Q: The target is the UPF0102 protein CME48_07860 from Gammaproteobacteria, and the site mixes nonpolar side chains with charged and polar ones. How can a small helical binder cover the greasy parts while satisfying their polar neighbors?

The target sequence is: MTYSSGAYWEERARQLIESRGATVIARNYTCRFGEIDLIAVDSDRLAFIEVRYRSRSDFGSALASVSPAKQQKVLMTAQIFLASHEDYCNRYCRFDIIGFDGPRDSVSAQWLKGAFGLAEHPNYE

The starting 71-residue minibinder is: SKKAKKARAARIKREIAEYAAEHAKEVKSESEVDKFADEIMAEFPGIEPDVRKKARGSVKRVFRTQLKMMQ

Folding the sequences together gives this model.
Amino acid sequence: MTYSSGAYWEERARQLIESRGATVIARNYTCRFGEIDLIAVDSDRLAFIEVRYRSRSDFGSALASVSPAKQQKVLMTAQIFLASHEDYCNRYCRFDIIGFDGPRDSVSAQWLKGAFGLAEHPNYE
Amino acid sequence: SKKAKKARAARIKREIAEYAAEHAKEVKSESEVDKFADEIMAEFPGIEPDVRKKARGSVKRVFRTQLKMMQ
Repeated sequence: MTYSSGAYWEERARQLIESRGATVIARNYTCRFGEIDLIAVDSDRLAFIEVRYRSRSDFGSALASVSPAKQQKVLMTAQIFLASHEDYCNRYCRFDIIGFDGPRDSVSAQWLKGAFGLAEHPNYE
Repeated sequence: SKKAKKARAARIKREIAEYAAEHAKEVKSESEVDKFADEIMAEFPGIEPDVRKKARGSVKRVFRTQLKMMQ
């Protein structure tokens, strides 16, 4: 079950990202193929980030796998971002999920780095 | 205006990059990037030389990103 990743959770995710020393450089980046919730520089990586929220955790976490169709949309949108932003085009890229689980007033948050693509070292936070 | 010219150039480059992205899966190796970039640019005649050069750069970045992401 997929829950809204609207402006509220995107802002919570931005705060989490920056509290961990990374920098959000774009929000709701959109092209005709799709959209990416957040784009951030995390050390020497460029992270394309999907934000998810689940109010109930009875099916596992908000970090559940991203469908192949959604992965393709994110990948194509990332290609357009990189084509348009020379400053970032030589960085190694990563595709992440930031998930919020539980009631809105007591959520737990986790940043899964390298959630899809061929990332070699996924991290749970 | 100067601002309007920059916006138009950026829009043209974005459009060409999006067209390239629709064909990016056909690029199987780095050795094919220049060939396919030339084929993409052939579909867009009449572009100012400096804009055309930058658009071709964007197209090559699309193809290289495809190669890195779709291993």

A: At the start, the binder's helix 1 lies against target Tyr29, Arg32, Phe33 and Ile80, while helix 3 meets target residues including Leu75, Gln79 and Ala83. All structures and outcomes here are a model's predictions, plausible but untested by experiment. Each design is built on and compared with the reference, meaning the best design so far.

Q: What happens on changing binder alanine 21 to proline?

A: Predicted affinity decreases sharply. Ala21, in helix 1, rests against target Phe33, and with proline the binder has no reliable placement. Proline lacks the backbone NH that a helix needs, so it probably distorts this stretch.

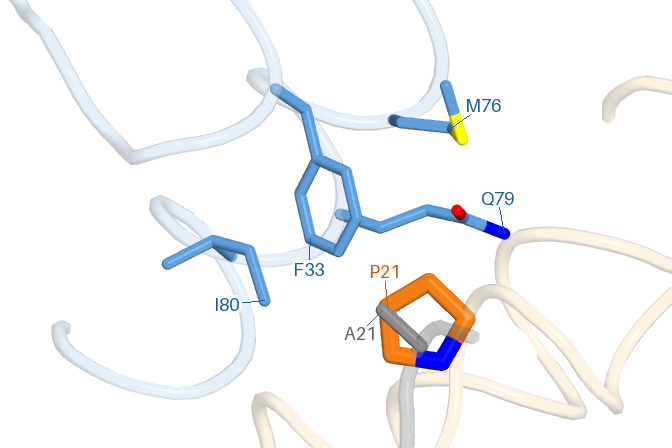
Alanine 21 to proline, with the old side chain gray, the new one orange, and target Phe33, Met76, Gln79 and Ile80 blue. Throughout, dashed lines are the polar contacts of just the one model drawn; a bond that most other predictions lack is treated as absent in the text.

Q: And glutamate 18 to aspartate?

A: This is predicted to be very harmful. Binder Glu18 forms a salt bridge with target Arg32 and lies against Phe33 and Ile80. Aspartate keeps the charge, yet no dependable binding mode emerges. With one methylene fewer, it may offer that patch too little nonpolar surface.

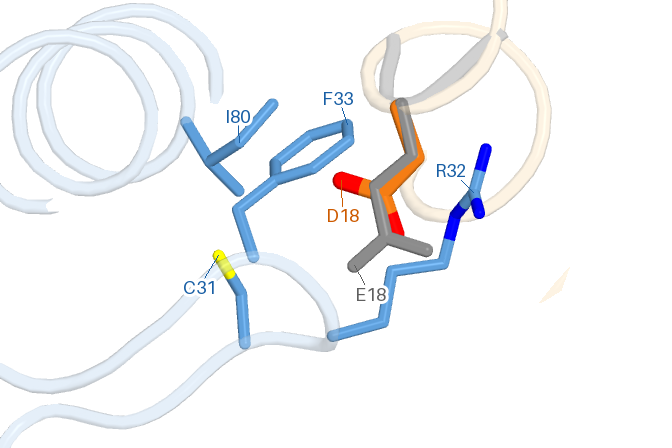
Glutamate 18 to aspartate, overlaid on the reference pose, with target Cys31, Arg32, Phe33 and Ile80.

Q: What about glutamate 18 to asparagine?

A: Predicted affinity is far lower, and the binder's position becomes uncertain. Like aspartate, asparagine holds a polar group close to the backbone, which probably suits target Phe33 and Ile80 poorly.

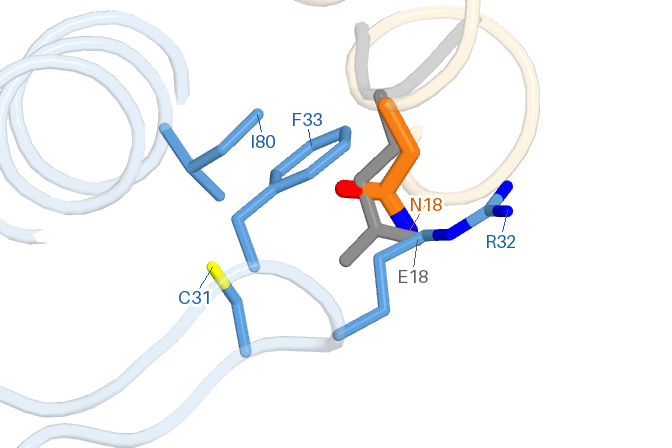
Glutamate 18 to asparagine, beside target Cys31, Arg32, Phe33 and Ile80.

Q: How does methionine 69 to arginine, with methionine 70 to glutamine, fare?

A: There is a large decrease in predicted affinity, with no convincing complex. In helix 3, Met69 touches target Leu75 and Phe95, while Met70 has no lasting contact. Putting a charge against those nonpolar residues is a plausible cause, though the two mutations are not separated.

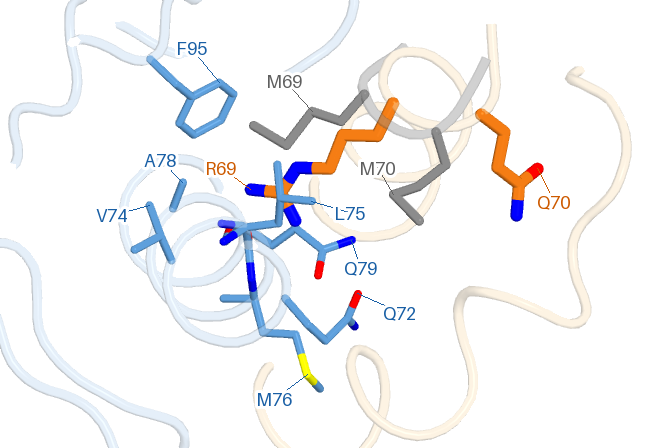
Methionine 69 to arginine and methionine 70 to glutamine, overlaid on the reference pose, with target residues including Leu75 and Phe95.

Q: What about arginine 14 to lysine, with methionine 69 to isoleucine?

A: Predicted affinity increases, and this design becomes the reference. Binder Arg14 hydrogen-bonds to target Tyr29, whereas Lys14 bonds to the Thr30 backbone and touches Cys31, keeping contact with Ile80. Binder Ile69 stays nonpolar but trades target Leu75 and Phe95 for Leu118. Binder Glu18 also gains a hydrogen bond to the target's Arg32 backbone. Either mutation could be responsible.

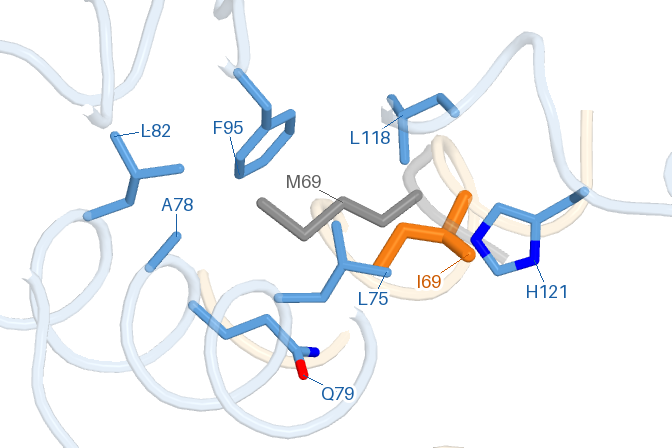
Methionine 69 to isoleucine, with target residues including Leu75, Phe95 and Leu118.

Q: And glutamate 22 to aspartate, with glutamine 66 to alanine?

A: Predicted affinity is lower. Binder Asp22 preserves both the salt bridge to target Arg32 and the contact with Phe33. Binder Ala66, however, cannot make glutamine's hydrogen bond to target Gln79, and binder Arg61 loses contact with target Glu86. Those losses may explain the decrease, but the shorter acid could contribute.

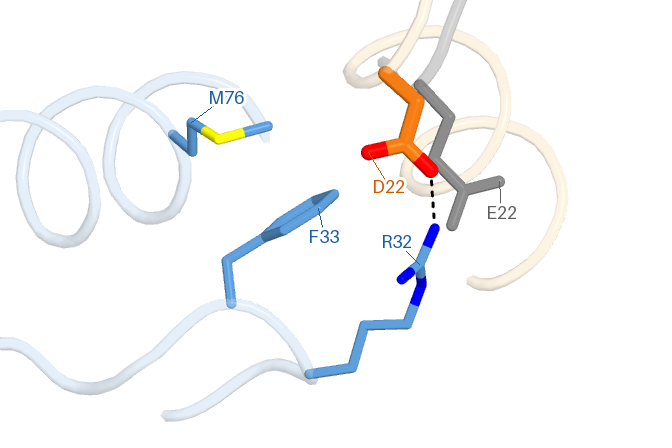
Glutamate 22 to aspartate, near target Arg32, Phe33 and Met76.

Q: What does serine 58 to asparagine do?

A: It is predicted to be harmful. Ser58, in helix 3, sits against target Ala83 and hydrogen-bonds to its backbone. Asparagine keeps the contact but loses the bond, perhaps because its larger amide lines up poorly in this pose.

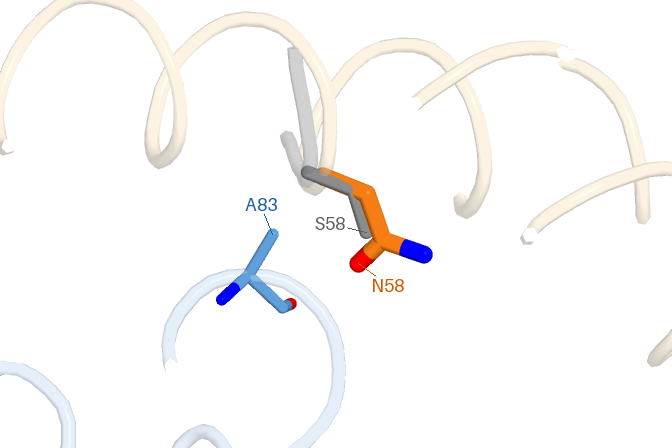
Serine 58 to asparagine, beside target Ala83.

Q: Suppose a design combines alanine 17 to tyrosine, glutamate 22 to arginine, threonine 65 to glutamine and glutamine 71 to methionine?

A: Predicted affinity decreases steeply, and the binder cannot be placed with confidence. Binder Arg22 would put a positive charge where glutamate pairs with target Arg32. Tyrosine might crowd target Ile80 and Ala83, which binder Ala17 only grazes. Binder Thr65 also touches target Gln79, while binder Gln71 has no regular partner. No single cause is isolated.

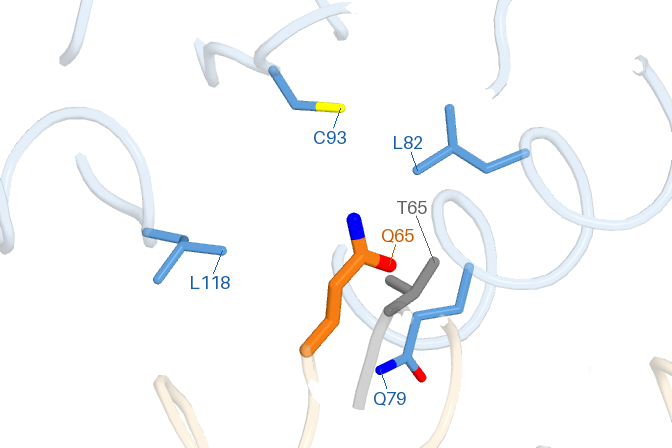
Threonine 65 to glutamine, with target Gln79, Leu82, Cys93 and Leu118.

Q: What about lysine 68 to glutamate?

A: Predicted affinity is much higher, making this the new reference. Binder Lys68 only brushes target Cys89 and Leu118, whereas glutamate settles against Leu118 and the whole binder shifts. Binder Lys13 and Lys54 gain salt bridges to target Glu86, and binder Val62 meets target Met76. In exchange, binder Ser58 and Arg61 lose their hydrogen bonds to the target's Ala83 backbone. The benefit seems to come through the new pose, since Glu68 forms no salt bridge itself.

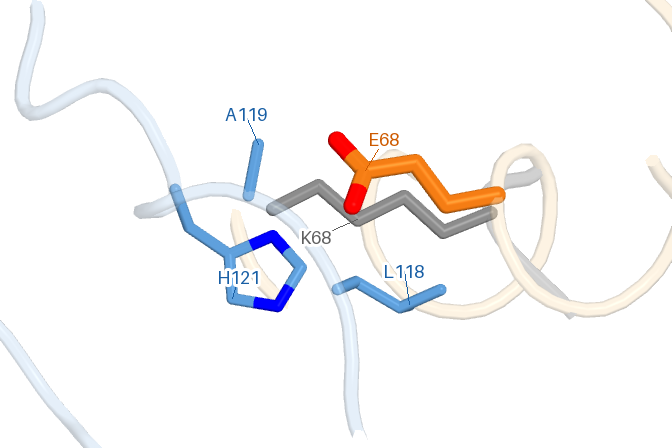
Lysine 68 to glutamate, with the old binder overlaid on the new pose, near target Leu118, Ala119 and His121.

Q: And glutamate 68 to phenylalanine?

A: Predicted affinity decreases. Binder Phe68 gives up the contact with target Leu118, and its backbone hydrogen-bonds to target His121. The pose shifts, restoring the bonds to target Ala83 but losing the Glu86 bridges and the Met76 contact. This suggests that the arrangement adopted with glutamate is worth more than extra nonpolar bulk here.

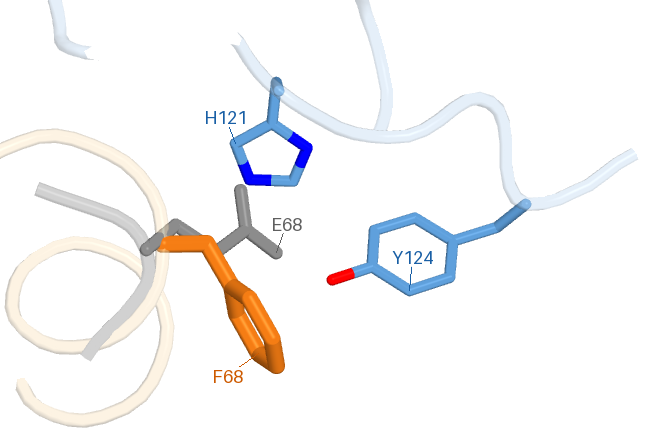
Glutamate 68 to phenylalanine, with the old binder overlaid on the new pose, near target His121 and Tyr124.

Q: What does serine 58 to asparagine do in the current reference?

A: Here it is predicted to be harmless, with no clear gain, so serine stays. In this pose Ser58 merely touches target Ala83 and has no hydrogen bond to lose, which may explain the tolerance. Asparagine does bond to that backbone, and binder Lys14 gains contact with target Ser84, but without evident benefit.

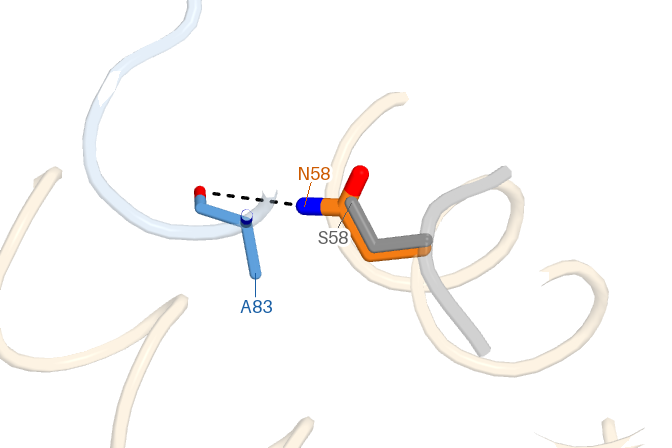
Serine 58 to asparagine, next to target Ala83.

Q: How about glutamate 22 to glutamine?

A: Predicted affinity is far lower. Binder Gln22 still touches target Phe33 but loses the salt bridge to Arg32. The pose shifts: binder Lys13 and Lys54 release target Glu86, and binder Ser58 leaves target Ala83, although binder Arg61 picks up both partners. Because glutamine is nearly glutamate's size, the negative charge appears to be what matters.

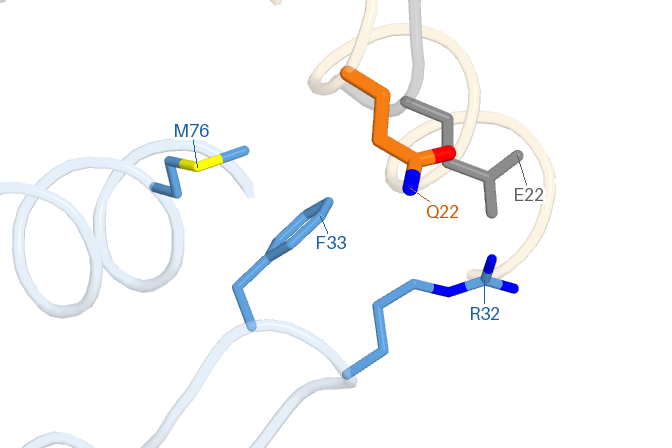
Glutamate 22 to glutamine, with target Arg32, Phe33 and Met76.

Q: And alanine 10 to valine?

A: Predicted affinity is essentially unchanged, so the reference keeps alanine. Valine turns a glancing contact with target Ser84 into a closer one, and binder Lys54 now also lies against target Glu86. There seems to be room here, but little reward for adding nonpolar surface beside a serine.

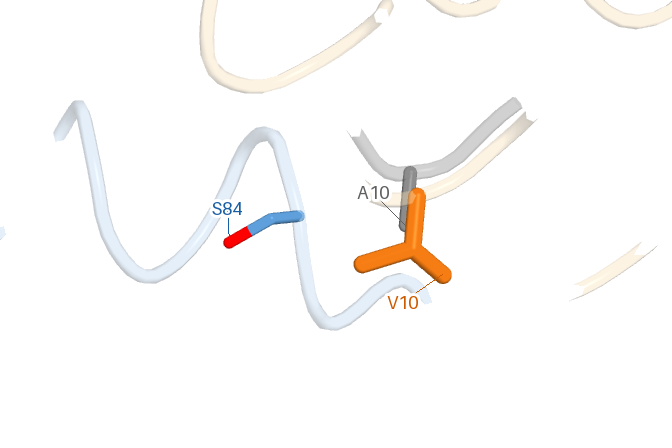
Alanine 10 to valine, beside target Ser84.

Q: What about alanine 17 to glutamate, with arginine 61 to asparagine?

A: The pair is predicted to be very harmful, leaving no trustworthy pose. Binder Ala17 only skims target Ile80 and Ala83, and binder Arg61 lightly touches several target residues, including Gln79 and Leu82. Such faint contacts do not explain the loss, though a new charge beside Ile80 could be costly.

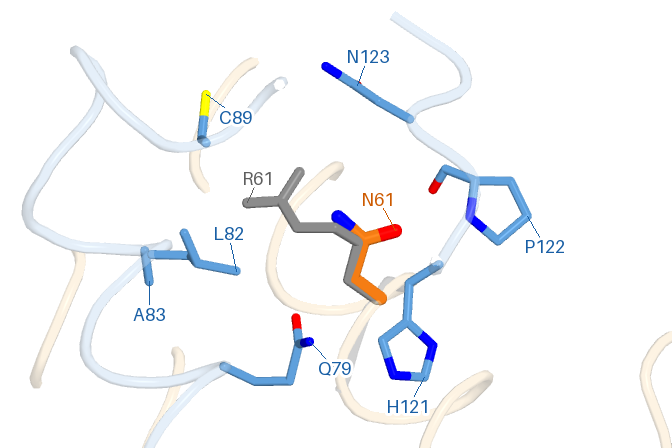
Arginine 61 to asparagine, overlaid on the reference pose, with target residues including Gln79, Leu82 and Ala83.

Q: What follows from lysine 13 to asparagine, glutamate 18 to lysine, glutamate 22 to tyrosine and valine 62 to leucine?

A: Predicted affinity decreases greatly, and the binding mode is unresolved. Both acids that pair with target Arg32 disappear, one replaced by a potentially repulsive lysine. Binder Lys13's bridge to target Glu86 goes too, and the side chain facing target Met76 grows. Any of these could contribute.

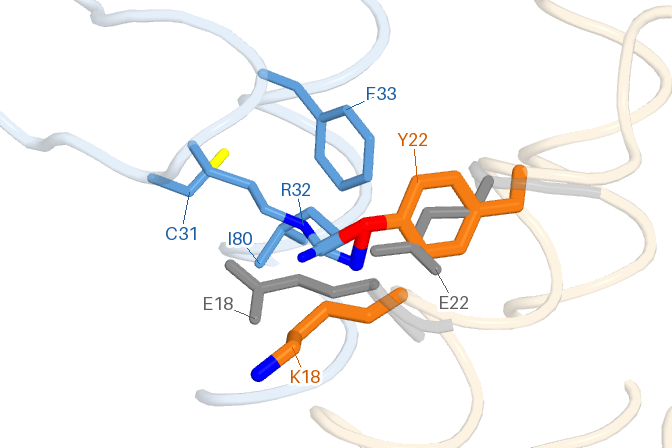
Glutamate 18 to lysine and glutamate 22 to tyrosine, with target Cys31, Arg32, Phe33 and Ile80.

Q: And lysine 13 to leucine, glutamate 18 to leucine, lysine 25 to glutamate and glycine 57 to lysine?

A: Together they are predicted to be helpful, and this design becomes the reference. Binder Leu18 gives up the salt bridge and hydrogen bond to target Arg32 and nestles against Cys31, Phe33 and Ile80. That fits a preference for nonpolar surface here, while binder Glu22 still pairs with the arginine.

Binder Leu13 loses the bridge to target Glu86 and only grazes Ala83. Binder Lys57 newly brushes target Tyr124, and binder position 25 still has no steady partner. Elsewhere, binder Lys6 gains a salt bridge to target Asp87, and binder Lys14 meets target Ser84. No one mutation can take the credit.

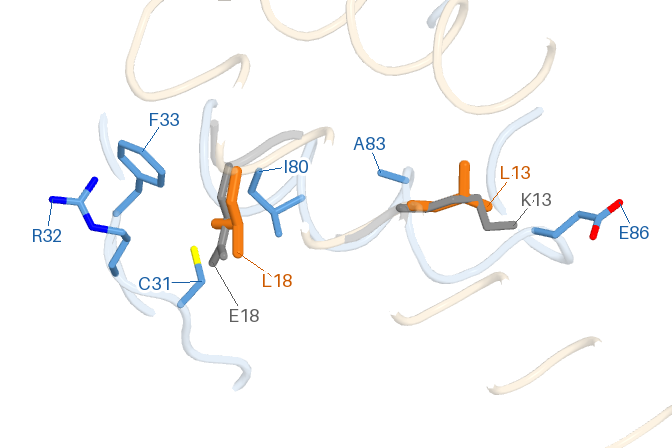
Glutamate 18 to leucine and lysine 13 to leucine, with target residues including Cys31, Phe33, Ile80 and Glu86.

Q: What about glutamate 22 to glutamine, serine 58 to valine, arginine 61 to isoleucine and glutamate 68 to phenylalanine?

A: Predicted affinity is much lower, with no credible docked arrangement. The mutations at 22 and 68 are each unfavorable alone in the previous reference. Binder Arg61 now hydrogen-bonds to target Gln79 and lies against Tyr124, and isoleucine cannot supply that bond. Valine also adds bulk beside target Ala83.

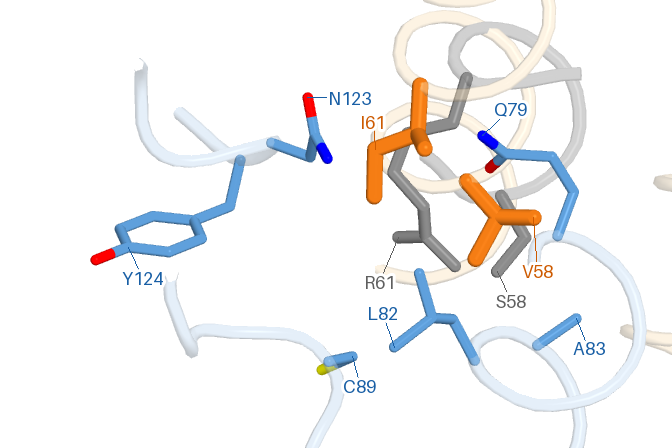
Arginine 61 to isoleucine and serine 58 to valine, with target residues including Gln79, Ala83 and Tyr124.

Q: And leucine 18 to isoleucine, with glutamate 22 to proline?

A: This brings a large decrease in predicted affinity, and the pose is in doubt. Proline removes the salt bridge to target Arg32 and probably disturbs helix 1. Isoleucine, branched nearer the backbone, might fit target Cys31, Phe33 and Ile80 less well, but its own effect is unknown.

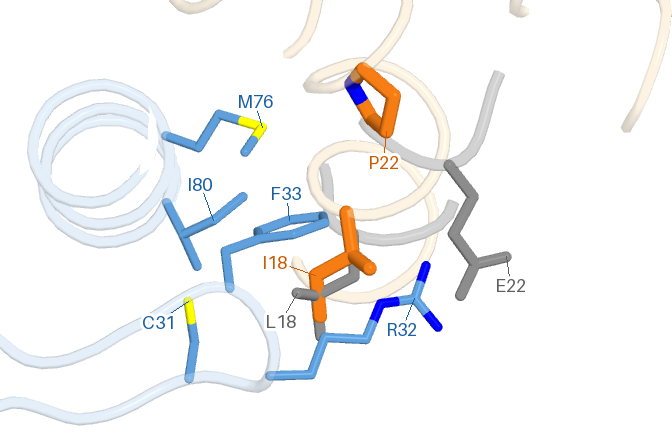
Leucine 18 to isoleucine and glutamate 22 to proline, with target Cys31, Arg32, Phe33, Met76 and Ile80.

Q: Which design is best overall?

A: It is the one carrying Leu13, Lys14, Leu18, Glu25, Lys57, Glu68 and Ile69. Its predicted affinity is far higher than the starting design's, and its interface is modelled with confidence.

Its sequence is: SKKAKKARAARILKEIALYAAEHAEEVKSESEVDKFADEIMAEFPGIEPDVRKKARKSVKRVFRTQLEIMQ

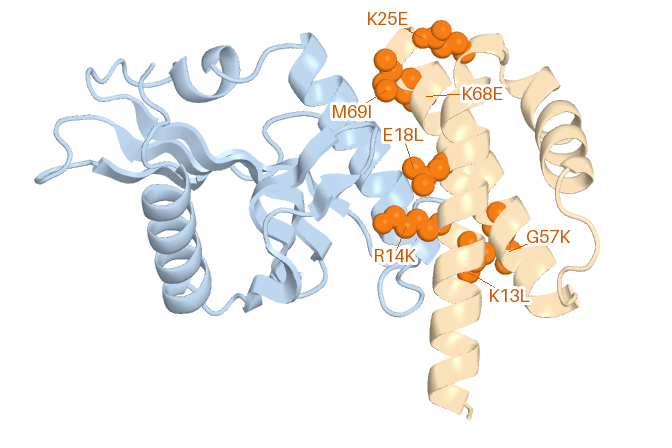
The whole final complex, with the target pale blue, the binder pale orange and side chains that differ from the start as orange spheres.

Q: What does this target want from a binder?

A: On helix 1, the predictions favor an acid at 22 facing target Arg32. Beside it, the best design covers target Phe33 with nonpolar Leu18 and Ala21, and target Ile80 with Leu18 and Lys14, although the support for leucine and lysine comes only from combined mutations. Binder lysines at 6 and 54 complement target Asp87 and Glu86, respectively.

On helix 3, the predictions favor glutamate at 68, against target Leu118, over lysine or phenylalanine. Compact binder side chains fill out this face: Ser58 on target Ala83, Val62 and Thr65 on target Met76, and Ile69, which ends up on target Gln72. Binder Arg61 adds a hydrogen bond to target Gln79.

The predictions argue against proline in the contact stretch of helix 1, short polar side chains at 18, and losing the negative charge at 22. Less certainly, since they appear only in combinations, they also disfavor bulky or charged residues at 17 and arginine at 69.